Q: The target is a DUF6538 domain-containing protein from Sphingomonadaceae.
Target sequence: MLKMRLMTHVRRSSDGGFEVRIVVPPDLQSTVGKANLTKRLGRLSMLEANRRAAPVICHFQRVLEQARAGCDDVGPPAQTALPMSRGQT
The starting binder is a nanobody, numbered sequentially along the chain shown.
Starting sequence: QVQLVESGGGLVQAEGSLRLSCLVSGDIGDVPLKGWYRQAPGKQREFVARIFNRDNTAYADSVRGRFTISKDNSKKTLYLQMGSLQPEDTAVYYCRLLDFDDYWGQGTQVTVSS

The predicted pose of the binder on its target:
Amino acid sequence: MLKMRLMTHVRRSSDGGFEVRIVVPPDLQSTVGKANLTKRLGRLSMLEANRRAAPVICHFQRVLEQARAGCDDVGPPAQTALPMSRGQT
Amino acid sequence: QVQLVESGGGLVQAEGSLRLSCLVSGDIGDVPLKGWYRQAPGKQREFVARIFNRDNTAYADSVRGRFTISKDNSKKTLYLQMGSLQPEDTAVYYCRLLDFDDYWGQGTQVTVSS
């Protein structure tokens, strides 16, 4: 029987639910002001946890992208003021 | 269901000042990224300023030294103090909160006349 796997960054929390947790890279922690980006998803099936985690992971990754740009930011992003990919605006 | 409402825009003469406010319906203290963006007529939306936790800030080169981003967590408000305004600063200004969701305000018009 195939077993369902949690997506990267999704983990079981101690209360029996699930959470998204992304470790902030050490070089970005002073900029972001946090060691981790975390969102509790609650008590869900593994399938539903993975489904709800996907957009959360995307948004947290954008925080980190902006923190990197801020570390080296000398002006607006190359093409737009924001990433203009789907789900960002 | 977080809502962001910008205010403080308007018409101002060159070299003037404005303070934009963004009132948030929820807590802002844990939001890792808060920012201001703007869109001039016929142009793409561009980054203006952002503030991370512990007040780490960044600015677009075009506004550095003239604009200051700040926040007041108790008032659930993000601010943009704009000084030495020039006609090229004319745009709709948007506030943004980015955490596990990406929230945008409706925008407020700033018009700088020469």
Structures and outcomes here are all computed, the outcomes being read from predicted complexes; nothing is measured. The start is the first baseline. Could G29D + P32F + R54K + F100L weaken the predicted interaction with the target?

A: Yes, the variant is predicted to bind far worse, and the baseline stays. In the baseline, binder P32 in CDR1 rests against target L37 and V63, R54 in CDR2 touches target G33, and F100 in CDR3 sits among target K39, V56 and F60, with its backbone hydrogen-bonded to H59. G29 has no steady contact. With all four substitutions, the prediction no longer settles on a reliable placement. Because they arrive together, none can be blamed alone.

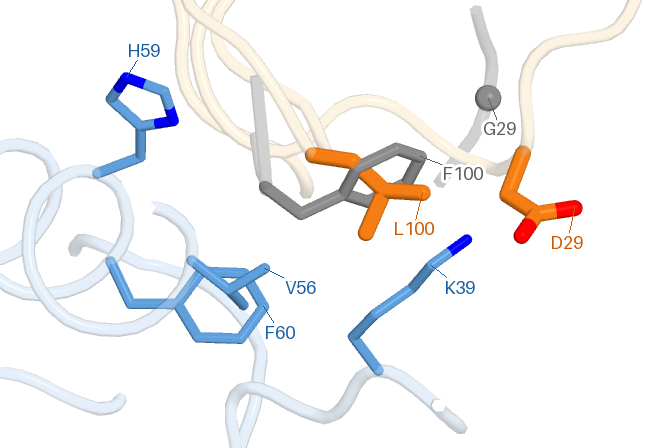
F100L and G29D laid onto the earlier design's pose, with old side chains gray, new ones orange and target K39, V56, H59 and F60 blue. Dashes in these pictures mark polar contacts in a single prediction; some don't hold up in repeat predictions, and the text doesn't count them.

Q: Where does the L33N variant stand relative to the baseline in predicted binding?

A: Well behind it, so L33 stays. This CDR1 leucine lies against target Q66 in the baseline; with asparagine there, the model gives no dependable pose. A likely reason is that asparagine swaps a greasy side chain for a polar one, giving up hydrophobic contact at the interface.

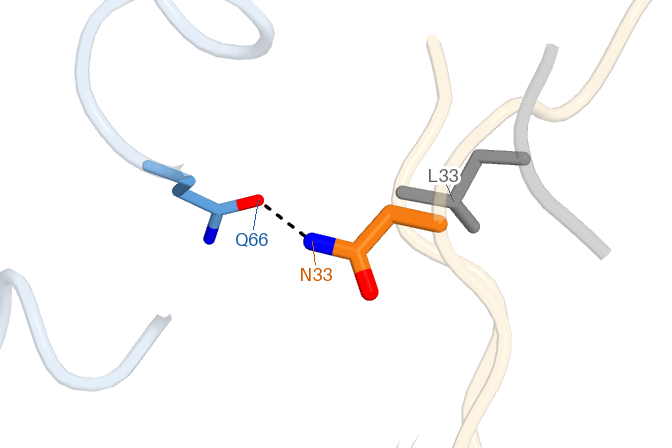
The L33N substitution beside target Q66.

Q: Could K34M, also in CDR1, boost predicted binding?

A: No, it is expected to reduce binding sharply, and the baseline is unchanged. Binder K34 (not to be confused with target K34) has no steady contact with the target, yet the methionine variant loses its trustworthy pose. The contacts don't explain this.

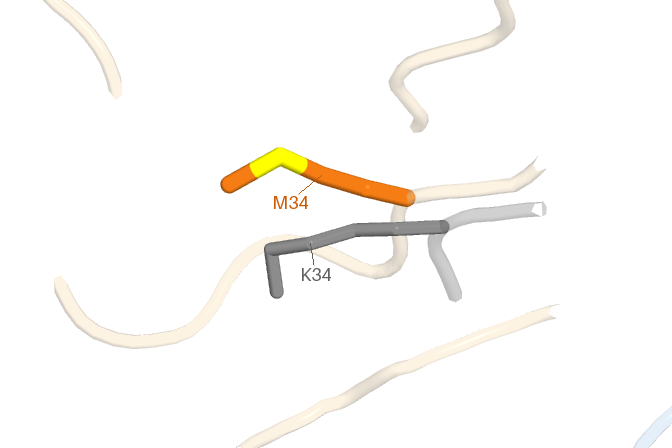
The K34M substitution on the binder, with no target residue close enough to be drawn.

Q: Is predicted binding preserved, improved or reduced following P32L?

A: Reduced, by a wide margin; P32 is kept. The proline touches target L37 and V63, and the leucine variant has no placement the model can stand behind. Leucine is greasy too, so lost hydrophobicity is a poor explanation. Proline's rigid ring restrains the backbone, and losing that restraint in CDR1 may be what hurts.

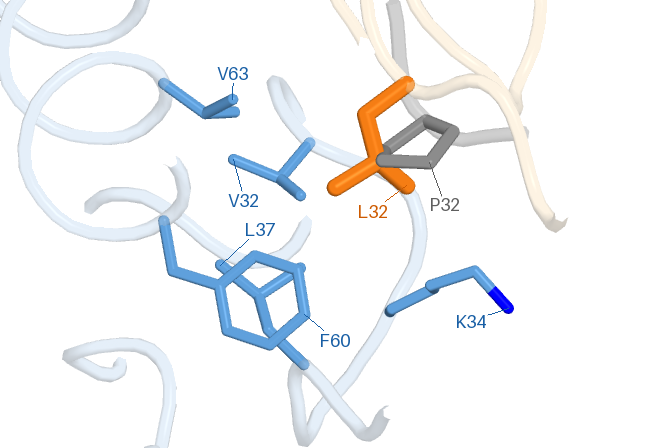
The P32L substitution near target V32, K34, L37, F60 and V63.

Q: I'm deciding whether to order the D102K variant. Is it predicted to bind better or worse than the baseline?

A: Worse, and by a lot, so the baseline holds. D102, in CDR3, sits against target H59, with target R62 nearby. Lysine reverses the charge, and the predicted pose becomes unreliable. The probable problem is a positive side chain brought close to the positive R62.

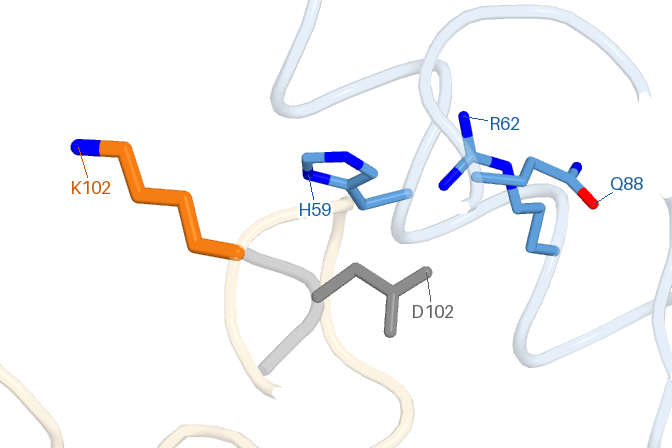
The D102K substitution laid onto the earlier design's pose, near target H59, R62 and Q88.

Q: Could F52Y in CDR2 weaken the predicted interaction?

A: Yes, it likely weakens it greatly, and F52 remains. The phenylalanine touches target T31, V32, Q66 and A67. Tyrosine keeps the aromatic ring but adds a hydroxyl, and confidence in the pose disappears. Perhaps the extra polar group fits poorly where the phenylalanine ring was in close contact; the prediction doesn't show this directly.

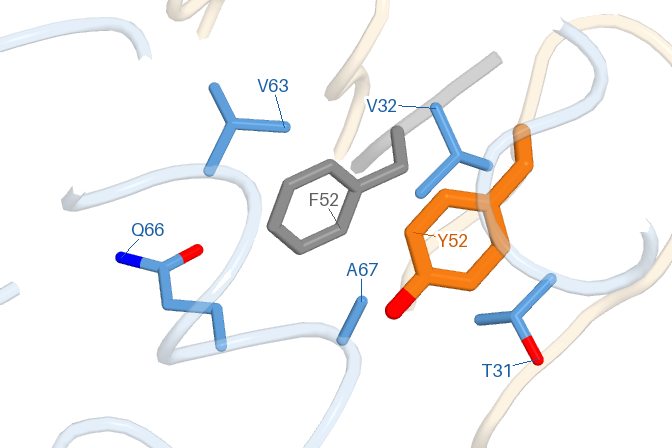
The F52Y substitution among target T31, V32, V63, Q66 and A67.

Q: Where does the A58H variant stand relative to the baseline in predicted binding?

A: Ahead of it, so A58H is carried forward as the new baseline. A58, in CDR2, comes only marginally near target G70 and D73. The larger histidine reaches target A67 and rests against it. The predicted pose also shifts, and binder L33 now touches target V63. The added contact surface plausibly accounts for the gain.

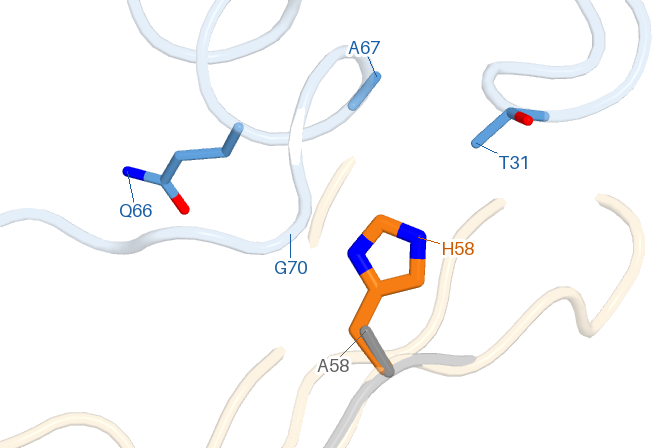
The A58H substitution near target T31, Q66, A67 and G70, with the old binder laid onto the new pose.

Q: Could D30R boost predicted binding?

A: No, it is predicted to reduce binding severely, and the baseline with H58 stands. D30, in CDR1, hydrogen-bonds to target K34 through its backbone. Arginine could in principle keep that bond, but the variant's pose is not credible. Placing a positive side chain near a target lysine is a likely cause, since like charges repel.

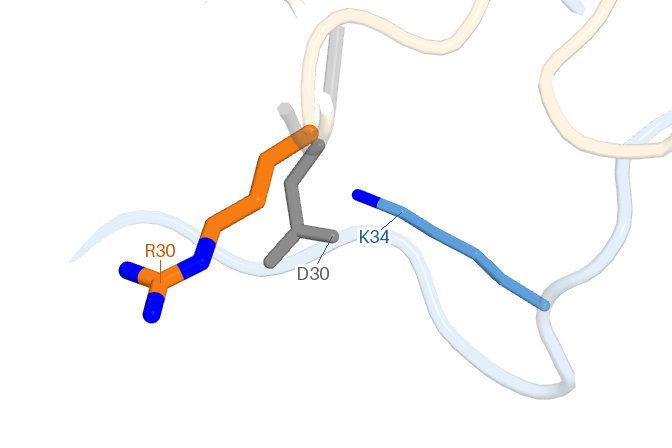
The D30R substitution laid onto the earlier design's pose, near target K34.

Q: Is predicted binding preserved, improved or reduced following R54S + H58R + D99Q + D101G?

A: Preserved: the variant is about level, so none of the four is carried forward. In place of R54's contact with target G33, S54 hydrogen-bonds through its side chain to the backbone of target S30 and T31, and its own backbone bonds to that of V32. R58 hydrogen-bonds to the backbone of A67, where H58 had rested against that residue. Positions 99 and 101 stay at the fringe near H59. Against these new bonds, F100 loses its backbone bond to H59 and D102 loses its contact there. Gains and losses may cancel, but the substitutions can't be separated here.

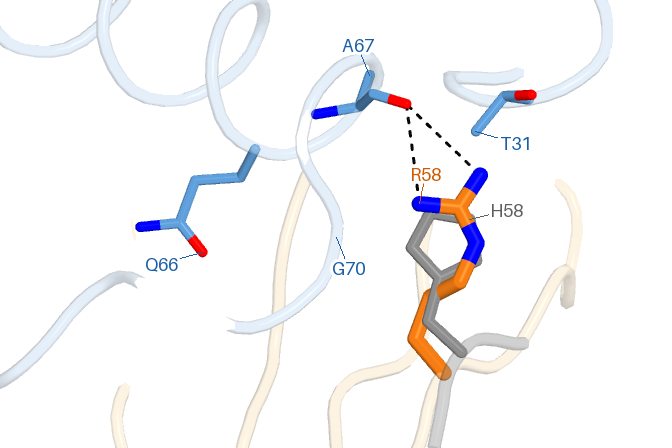
The H58R substitution near target T31, Q66, A67 and G70.

Q: I'm deciding whether to order the variant with R54S alone. Is it predicted to bind better or worse than the baseline?

A: Better, and R54S joins A58H in the baseline. S54 makes the same hydrogen bonds to the backbone of target S30, T31 and V32. Nearby, N53 gains a backbone bond to V32 and R50 gains one to the backbone of C71, while H58 gives up its contact with A67. A short, polar side chain seems to suit this exposed stretch of target backbone. Since R54S improves the prediction by itself, something among the other three substitutions in the previous variant probably offset its benefit.

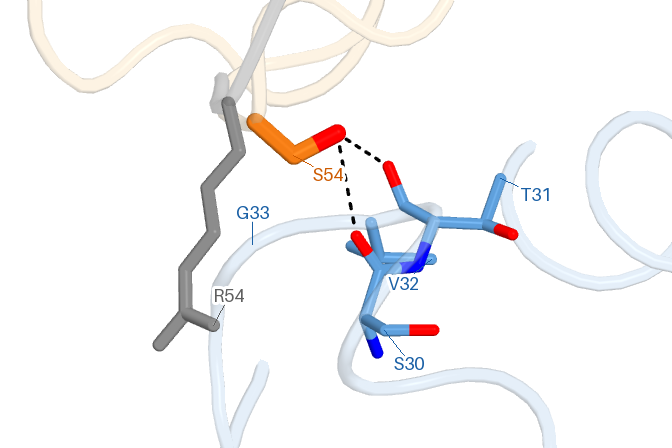
The R54S substitution beside target S30, T31, V32 and G33.

Q: Could F100Y in CDR3 weaken the predicted interaction?

A: Unlikely; it should stay similar, and F100 is retained. Tyrosine keeps every contact of the phenylalanine: target K39, V56 and F60 around the ring, and the backbone hydrogen bond to H59. The shared aromatic ring probably explains the tie, with the added hydroxyl bringing no visible new contact.

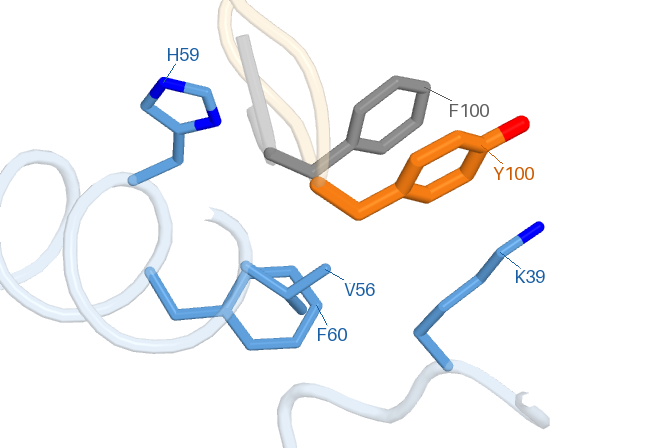
The F100Y substitution among target K39, V56, H59 and F60.

Q: Where does the D55G variant stand relative to the baseline in predicted binding?

A: Level with it, so D55 stays for now. Neither aspartate nor glycine at this CDR2 position makes steady contact with the target. F52 does regain a contact with target Q66, but that brings no clear predicted gain. With no direct role at the interface, a neutral result is unsurprising.

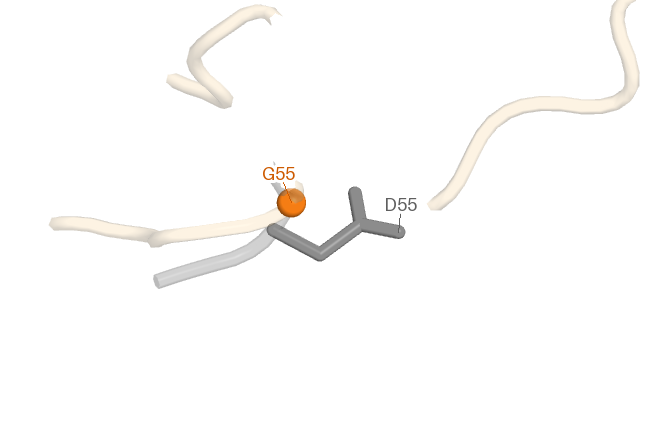
The D55G substitution in CDR2, with no target residue close enough to be drawn.

Q: Could P32L boost predicted binding now that the baseline carries H58 and S54?

A: No, it likely reduces binding by a wide margin here as well, and P32 remains. The proline still touches target L37 and V63, and the leucine variant again lacks a dependable pose. Two changed CDR2 residues don't rescue it, which fits the idea that this loop relies on proline's stiffness.

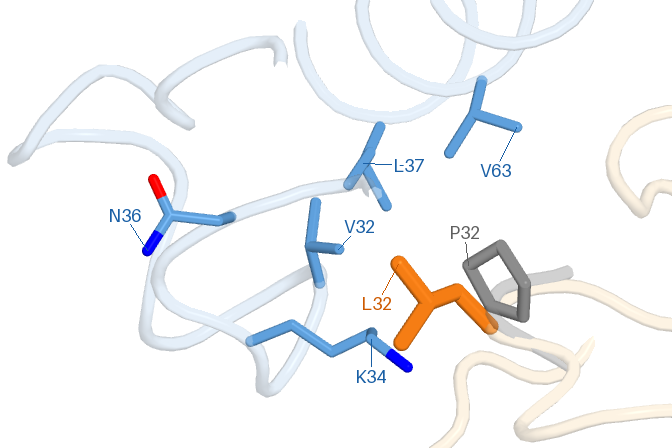
The P32L substitution laid onto the earlier design's pose, near target V32, K34, N36, L37 and V63.

Q: Is predicted binding preserved, improved or reduced following K34M + D55G + N56V + D102E?

A: Improved, and all four are carried forward. E102 forms a salt bridge with target R62, where D102 had touched H59. V56 keeps N56's contact with target T31, while M34 and G55 make no steady contact. The pose shifts: F52 regains Q66, and R96 trades a salt bridge with target D73 for a hydrogen bond to Q66. R50 and N53 lose their backbone-directed bonds to C71 and V32. The new salt bridge is a plausible contributor, but only D55G has been tried alone on this background, where it was neutral, so the credit stays shared.

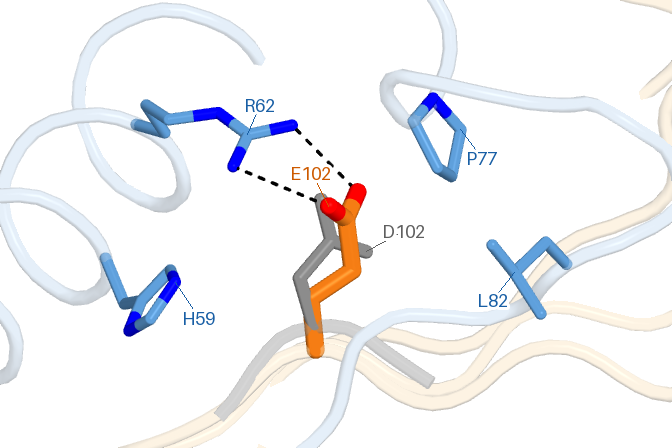
The D102E substitution near target H59, R62, P77 and L82.

Q: I'm deciding whether to order the H58T variant. Is it predicted to bind better or worse than the baseline?

A: Neither; it's about the same, and H58 stays. The histidine now rests against target G70, and the smaller threonine makes no steady contact. That contact apparently contributes little in the current pose.

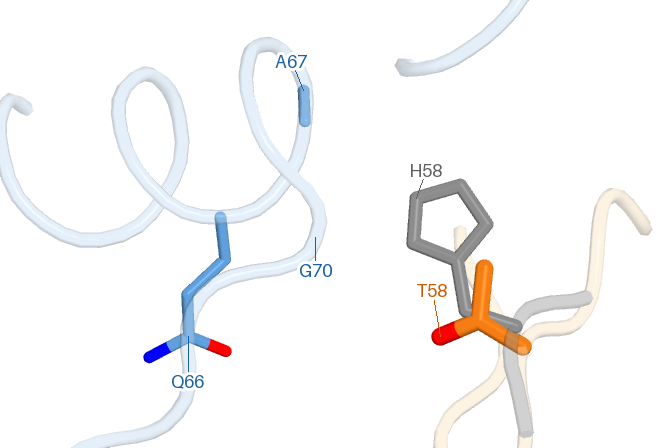
The H58T substitution near target Q66, A67 and G70.

Q: Could L33F + S54Y + H58R + Y103Q weaken the predicted interaction?

A: Yes, it likely weakens it drastically, and the baseline is unchanged. L33 touches target V63 and Q66, S54 hydrogen-bonds to the backbone of S30 and T31, and H58 meets G70; Y103 has no steady contact. The combined variant has no believable pose. Tyrosine is much bulkier than the serine it replaces, which may matter, but nothing here isolates the culprit.

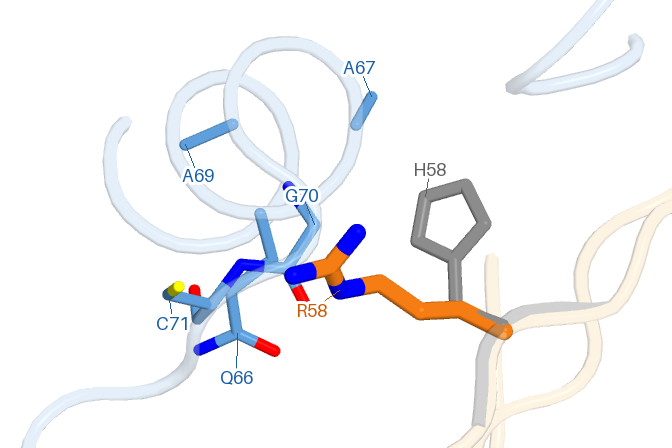
The H58R substitution laid onto the earlier design's pose, near target Q66, A67, A69, G70 and C71.

Q: Where does the F100L variant stand relative to the baseline in predicted binding?

A: Far behind it, so F100 stays. Leucine keeps the contacts with target K39 and V56 and the backbone hydrogen bond to H59, but loses F60. Leucine is greasy but lacks an aromatic ring, and the ring is what F100 and the equally ranked Y100 share. Its loss is the likeliest reason.

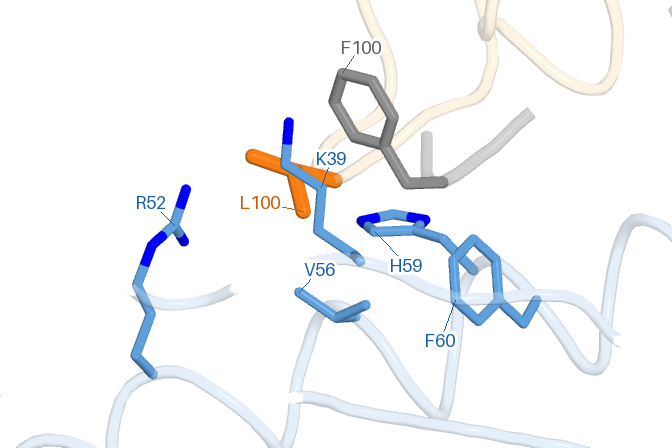
The F100L substitution near target K39, R52, V56, H59 and F60.

Q: Which design ends up best, and what does it carry?

A: The best is the baseline with A58H + R54S + K34M + D55G + N56V + D102E, predicted to bind far better than the start.
Final sequence: QVQLVESGGGLVQAEGSLRLSCLVSGDIGDVPLMGWYRQAPGKQREFVARIFNSGVTHYADSVRGRFTISKDNSKKTLYLQMGSLQPEDTAVYYCRLLDFDEYWGQGTQVTVSS

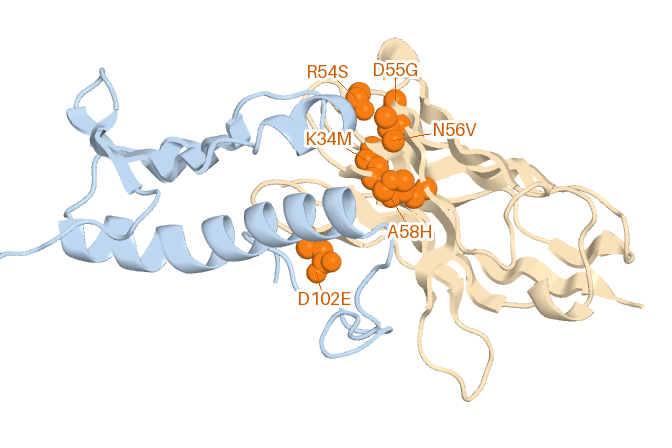
The whole final complex, with the target pale blue, the binder pale orange and the side chains that differ from the start shown as orange spheres.

Q: What does this target want from a binder?

A: The predictions favor a greasy core with well-placed polar contacts around it. In CDR3, position 100 needs an aromatic ring against target K39, V56 and F60: phenylalanine and tyrosine rank alike, while leucine falls far behind. L98 adds greasy contact with H59, R62 and V63. In CDR2, F52 covers T31, V32, Q66 and A67, and even tyrosine is disfavored there. In CDR1, proline is favored at 32 and a greasy leucine over asparagine at 33.

Around that core, a small serine at 54 suits the backbone of S30 and T31. Position 102 favors a negative charge near R62: lysine is strongly disfavored, and glutamate looks promising, though it was tried only alongside other substitutions. Arginine at 30, close to target K34, is also best avoided.

Position 58 is more forgiving. Histidine improved on alanine early on, yet threonine later matches it, and arginine appears only in mixed variants. Position 55 tolerates glycine. Binder position 34 remains unsettled: methionine alone is strongly disfavored in the starting design but sits within the best one, so its effect may depend on its surroundings.